Researcher: The target is a 3'-5' exonuclease domain-containing protein from Pentapetalae, possibly just one domain of it. The binder is a 74-residue minibinder.

Target sequence: MLSKYSGRQTVVGLDNEWKPTFSSYTSNKSATLQLCIDNTCLIVQLFYLDEIPQTLKNFLANPNFTFVGVEVGEDILKLKNEYGLVCTSQVDIRDVAKTKWPGRFSRPGLKDLANEICGIYMPKPKHVCQSNWEAQVEYACIDAYASYKIGHKLLIEN

Starting binder: MKVTVSKDLPPFPIVVIFDEKNKDGYPKFVSIYVDKNGKILKVKSNDKELLKKTEVEIIEETEDEFTYEIEIKN

In silico complex, binder last:
Amino acid sequence: MLSKYSGRQTVVGLDNEWKPTFSSYTSNKSATLQLCIDNTCLIVQLFYLDEIPQTLKNFLANPNFTFVGVEVGEDILKLKNEYGLVCTSQVDIRDVAKTKWPGRFSRPGLKDLANEICGIYMPKPKHVCQSNWEAQVEYACIDAYASYKIGHKLLIEN
Amino acid sequence: MKVTVSKDLPPFPIVVIFDEKNKDGYPKFVSIYVDKNGKILKVKSNDKELLKKTEVEIIEETEDEFTYEIEIKN
Repeated sequence: MLSKYSGRQTVVGLDNEWKPTFSSYTSNKSATLQLCIDNTCLIVQLFYLDEIPQTLKNFLANPNFTFVGVEVGEDILKLKNEYGLVCTSQVDIRDVAKTKWPGRFSRPGLKDLANEICGIYMPKPKHVCQSNWEAQVEYACIDAYASYKIGHKLLIEN
Repeated sequence: MKVTVSKDLPPFPIVVIFDEKNKDGYPKFVSIYVDKNGKILKVKSNDKELLKKTEVEIIEETEDEFTYEIEIKN
């Protein structure tokens, strides 16, 4: 996945997640990082790494990758503060959408943008919200996928 | 389709997402869980028919990478 794309300009959907059961007991560090290109999402279990692999550091720092999401700057700042990870290029897709269609959107979340721009339905089923951590992380990949599709549409497809 | 992952970036899992919707209206996906040696531990999906049609196998191992082939049969 990562080596395949290193030679060209590529949009990458980015999302961070914390385990809900850890928020009051453990630190507020991100537990997982979801990275999506095309239709493939890789989940990195940040919480369980003893040290961050050079492959991940190189991927995030590579200027040929543009990391996208709603308020993605906040996610990226947390990665820097918590793990020392640096993303060289990022774009907030809410900002791009508001600039492209002034007055169209009030305060759009990822769900609103995904539905309006890409036709992607994102509300999690009730049984997933009450499910184990593994299932919740799998459905969180849809967030990274949606960010990718929106970013690709707004930044690449014109 | 082929997915190549680095050996030093432990995947957990690899998730492949499709535009087609499952019965709940969500994008269909397949999750592939692998161990540190690249062995496929399990395959999951939010769609039973997609799961039945999905075959995953390791097709290449280099010094630094594993490559998996993910095939959806008709």

Where does it sit?

Modeller: The binder's second strand pairs with the target's edge from Asn39 to Ile43, while its sheet faces the helix spanning target Glu134 to Tyr145. Its first strand and following loop lie near target Met1 and Thr55. All structures and outcomes here are computed rather than measured, with each effect resting on how a structure prediction rates the interface.

Researcher: Each trial alters the running best binder. What does Lys42→Arg do in its fourth strand?

Modeller: It is predicted to be harmless, with no gain, and is not kept. Either positive side chain forms a salt bridge with target Glu134.

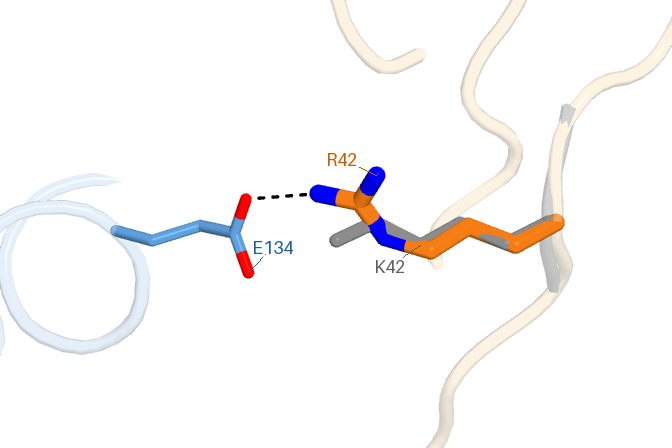
Lys42→Arg beside target Glu134, with the old side chain gray, the new one orange and target residues blue. Only one of the repeated predictions is pictured each time, with dashes for its possible hydrogen bonds; the text follows the consensus of the predictions, so the two can differ.

Researcher: And the loop substitutions Asp24→Ala and Pro27→Glu together?

Modeller: The predicted effect is neutral, so neither stays. Position 24 only grazes the target either way. Glu27 loses proline's packing against target Ile142, but the pair tolerates that.

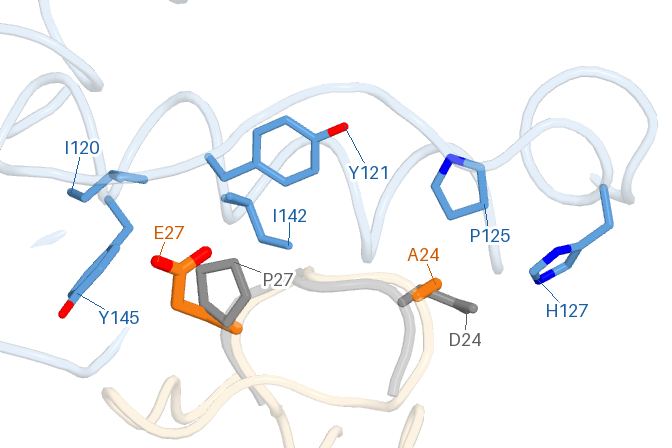
Asp24→Ala and Pro27→Glu near target Tyr121, Pro125, Ile142 and Tyr145.

Researcher: What about Phe29→Leu in the third strand?

Modeller: This is predicted to be harmless, and the running best stands. Leucine still touches target Glu138 and Ile142 but loses Tyr139, and binder Ser31 lets go of Glu138. A smaller hydrophobic group seems sufficient in this setting.

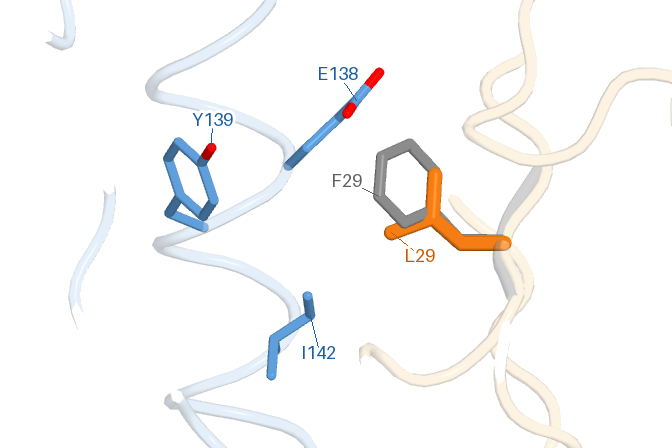
Phe29→Leu with target Glu138, Tyr139 and Ile142.

Researcher: Glu65→Leu, in the sixth strand?

Modeller: No real change is predicted, and Glu65 stays. Leucine cannot make its hydrogen bond to target Ser3, which suggests that bond contributes little.

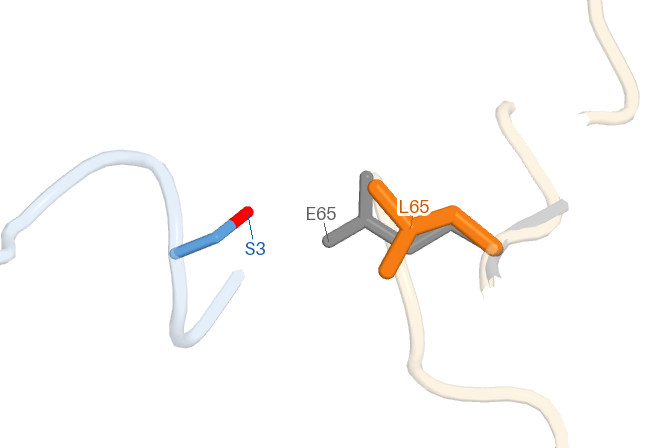
Glu65→Leu near target Ser3.

Researcher: How does Tyr33→Leu fare in the third strand?

Modeller: It too is predicted to be harmless and is set aside. Tyrosine rests against target Glu134 and hydrogen-bonds to Glu138. Leucine does neither, and binder Lys42 loses its salt bridge, so these contacts appear dispensable here.

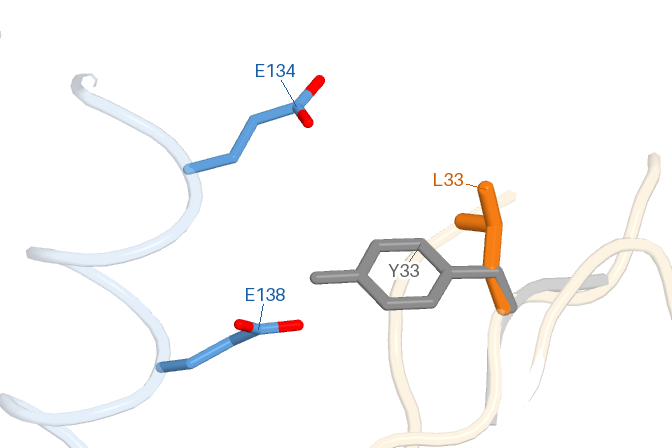
Tyr33→Leu with target Glu134 and Glu138.

Researcher: What comes of Ile17→Phe in the second strand?

Modeller: It is predicted to be helpful and becomes the running best. Phenylalanine preserves the hydrogen bonds to target Asn39 and the packing against Cys141 and Tyr145, while also reaching Ile142. Binder Pro27 now meets target Tyr145, though binder Asp19 loses its hydrogen bond there. The ring probably fills this hydrophobic patch more completely.

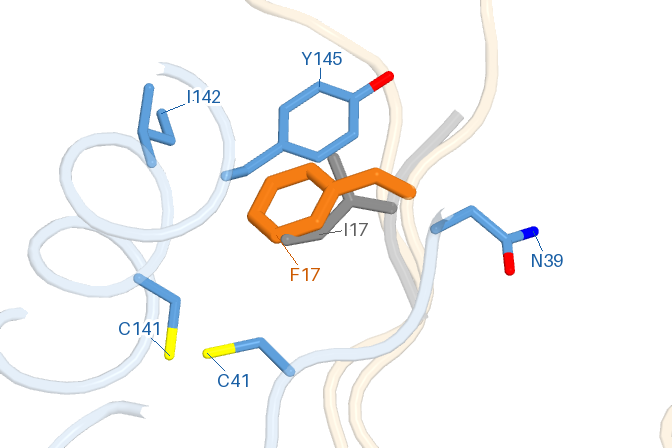
Ile17→Phe among target Asn39, Cys141, Ile142 and Tyr145.

Researcher: And Pro27→Ile combined with Phe29→Leu?

Modeller: The predicted effect is negative, so both are dropped. Proline lies against target Ile120 and Tyr145, whereas Ile27 only brushes Ile120 and Tyr121. Leu29 loses target Tyr139, and binder Tyr33 and Lys44 lose their bonds to target Glu138. The pair may loosen the fit along the helix, but neither substitution can be blamed alone.

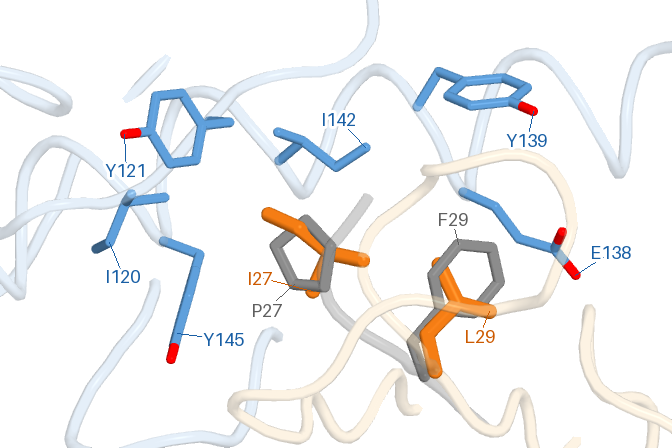
Pro27→Ile and Phe29→Leu near target Ile120, Glu138, Tyr139 and Tyr145.

Researcher: What about Pro13→Ala, in the second strand, with Pro27→Ile?

Modeller: Here the predicted effect is positive, and both enter the running best. Ala13 keeps the packing against target Ile43 and makes a backbone hydrogen bond that Pro13 lacks in the preceding design. Alanine has an amide hydrogen and generally suits strands better than proline. Ile27, now alongside binder Phe29, nestles against target Ile142 and Tyr145. Either substitution, or both, could explain the gain.

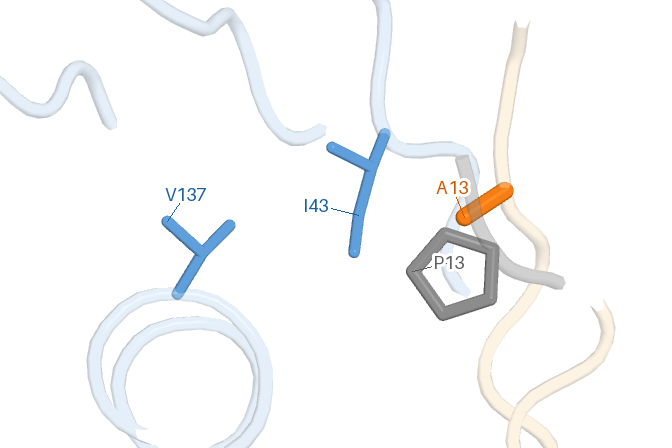
Pro13→Ala with target Ile43 and Val137.

Researcher: Does Ile32→Val in the third strand matter?

Modeller: Its predicted effect is neutral, and it is not adopted. Neither side chain makes lasting contact with the target.

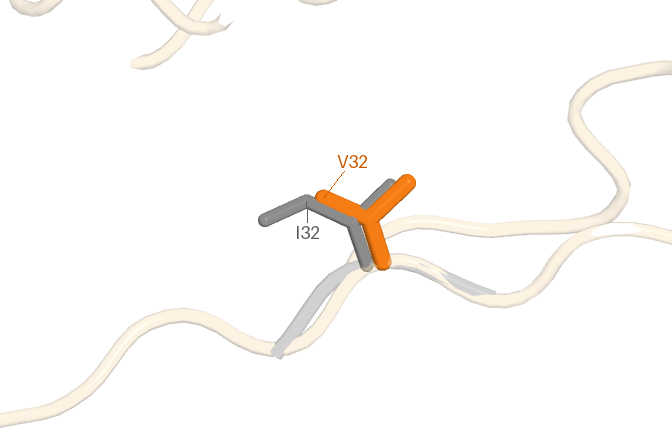
Ile32→Val, with no target residue near enough to draw.

Researcher: Ser6→Val in the first strand, together with Ser31→Asp in the third?

Modeller: The pair is predicted to be very harmful and is discarded. Ser31 hydrogen-bonds to target Glu138, whereas aspartate puts a negative charge beside it, and binder Tyr33 also loses its bond to that glutamate. At position 6, contact shifts from target Thr55 to Pro53, and binder Asp8 loses its bond to Thr55. Charge repulsion is a plausible cause, though Val6 may share responsibility.

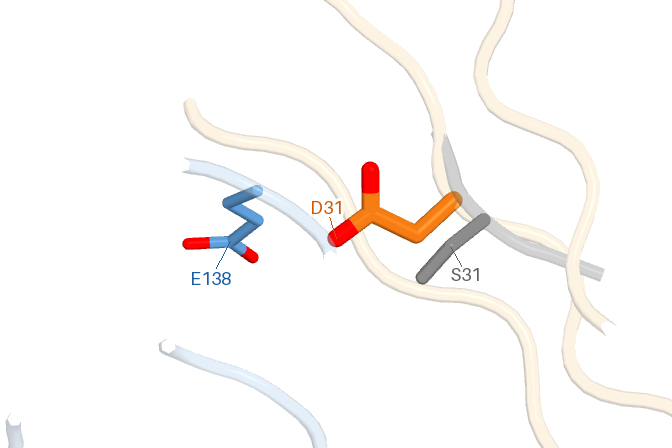
Ser31→Asp beside target Glu138.

Researcher: What happens with Pro11→Ser, in the loop before the second strand?

Modeller: It is predicted to be harmful, so Pro11 stays. Proline only skims target Gln45. Serine instead meets Leu42, while binder Phe12 loses Leu42 and binder Ser6 loses its packing against target Thr55. Proline's rigidity may hold this loop in a useful shape.

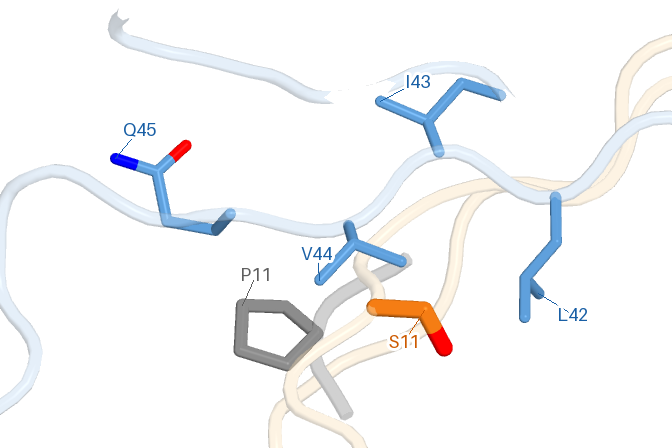
Pro11→Ser near target Leu42 through Gln45, with the old binder overlaid on the new pose.

Researcher: And Pro10→Ala next door?

Modeller: That is predicted to be helpful and joins the running best. Proline has no stable contact, and alanine merely brushes target Leu49. Elsewhere, binder Val3 and Val5 gain packing against target Thr40 and Leu42 respectively, and binder Ser6 hydrogen-bonds to target Thr55, although binder Met1 and Leu9 lose contacts. The benefit may be indirect, with a freer loop letting the first strand settle.

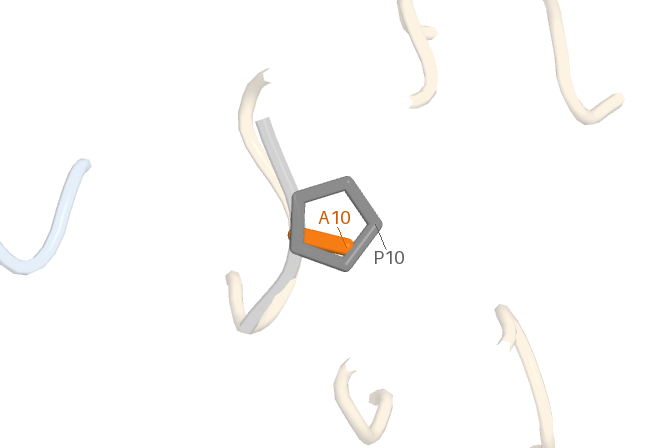
Pro10→Ala, with no target residue near enough to draw.

Researcher: Thr4→Ile, in the first strand?

Modeller: The prediction hardly moves, and threonine remains. The hydrogen bond to target Met1 runs between backbones, so either residue can supply it.

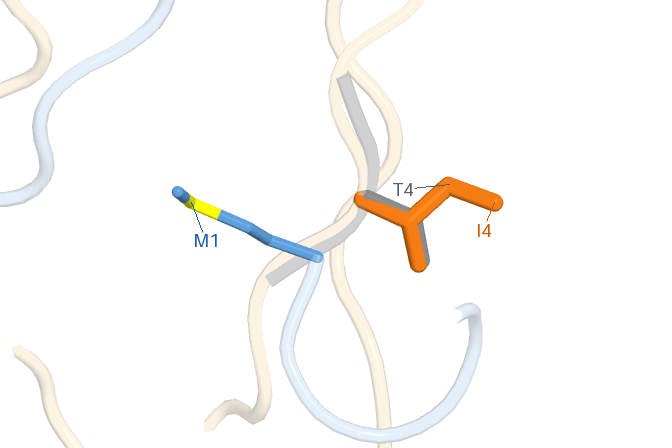
Thr4→Ile beside target Met1.

Researcher: What does Phe29→Met do?

Modeller: It is predicted to be harmless but is not carried forward. Methionine covers target Glu138 and Tyr139 as phenylalanine does, suggesting that an aromatic ring is optional.

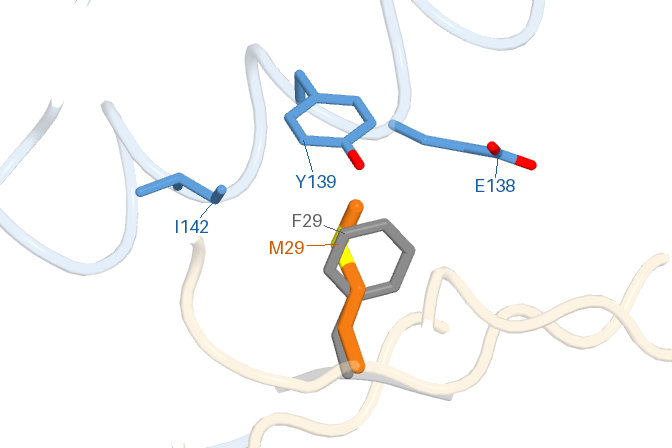
Phe29→Met with target Glu138, Tyr139 and Ile142.

Researcher: And Ile14→Ala in the second strand?

Modeller: The predicted effect is neutral, so Ile14 stays. It has only glancing contact with target Thr40, Cys41 and Leu42, so trimming it probably removes little, although binder Val15 loses its packing against target Ile43.

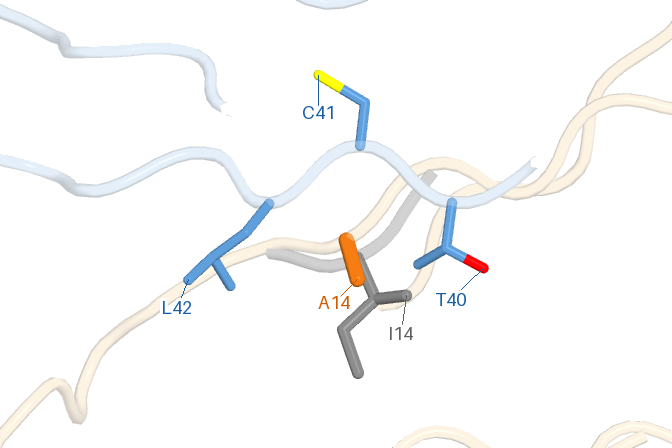
Ile14→Ala opposite target Thr40, Cys41 and Leu42.

Researcher: How about Val16→Phe on that strand?

Modeller: It is predicted to make no real difference and is left out. The ring reaches target Thr40 more fully than valine, but binder Phe17 loses a hydrogen bond to target Asn39. These changes may offset each other.

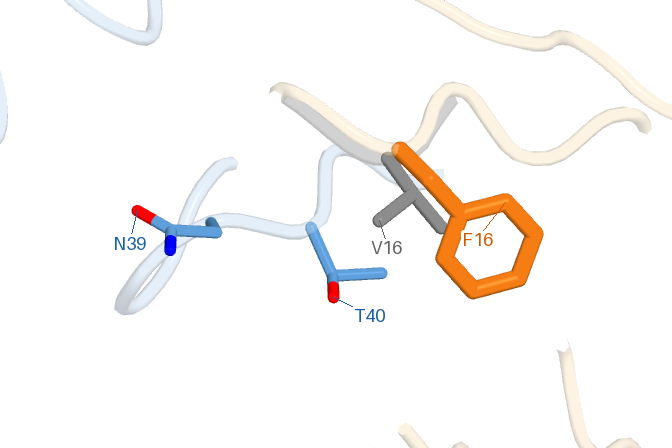
Val16→Phe near target Asn39 and Thr40.

Researcher: And the loop substitution Lys21→Arg?

Modeller: It is predicted to be harmless, leaving the running best unchanged. Lysine grazes target Tyr121, and arginine adds only faint contact with Gly119 and Ile120.

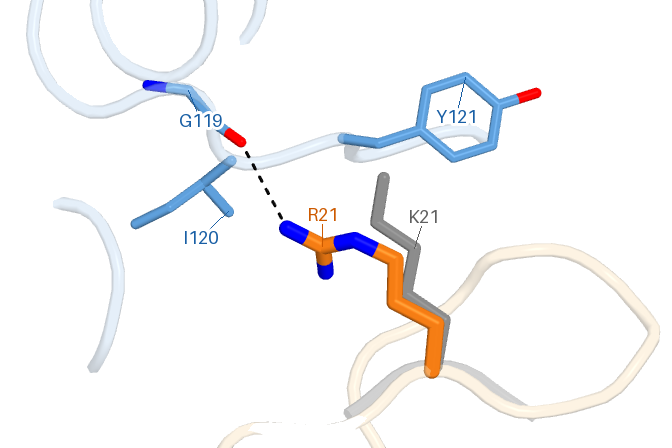
Lys21→Arg near target Gly119, Ile120 and Tyr121.

Researcher: Which design is best overall?

Modeller: The one carrying Pro10→Ala, Pro13→Ala, Ile17→Phe and Pro27→Ile. It is predicted to be far better than the start, with a confidently modelled interface.

Final binder: MKVTVSKDLAPFAIVVFFDEKNKDGYIKFVSIYVDKNGKILKVKSNDKELLKKTEVEIIEETEDEFTYEIEIKN

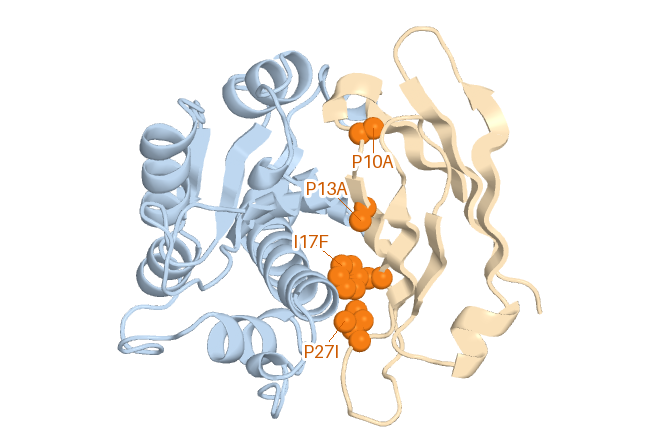
The final complex, with the target pale blue, the binder pale orange and side chains differing from the start as orange spheres.

Researcher: So what does this target want from a binder?

Modeller: The predictions favor backbone pairing from binder positions 13, 15 and 17 to target Ile43, Cys41 and Asn39. Beside that strand, they favor hydrophobic cover over target Cys141, Ile142 and Tyr145, provided by binder Val15, Phe17 and Ile27. Ala13 and Ile27 are supported only as a pair. Binder position 29 accepts phenylalanine or methionine, while leucine is doubtful alongside Ile27.

Target Glu134 and Glu138 are met by hydrogen-bond donors and positive charges at binder positions 31, 33, 42 and 44, though Tyr33 looks replaceable. In the binder's first loop, the predictions favor alanine at 10 and proline at 11. They argue against swapping that proline for serine, and against combining an acid at 31, beside target Glu138, with valine in place of binder Ser6.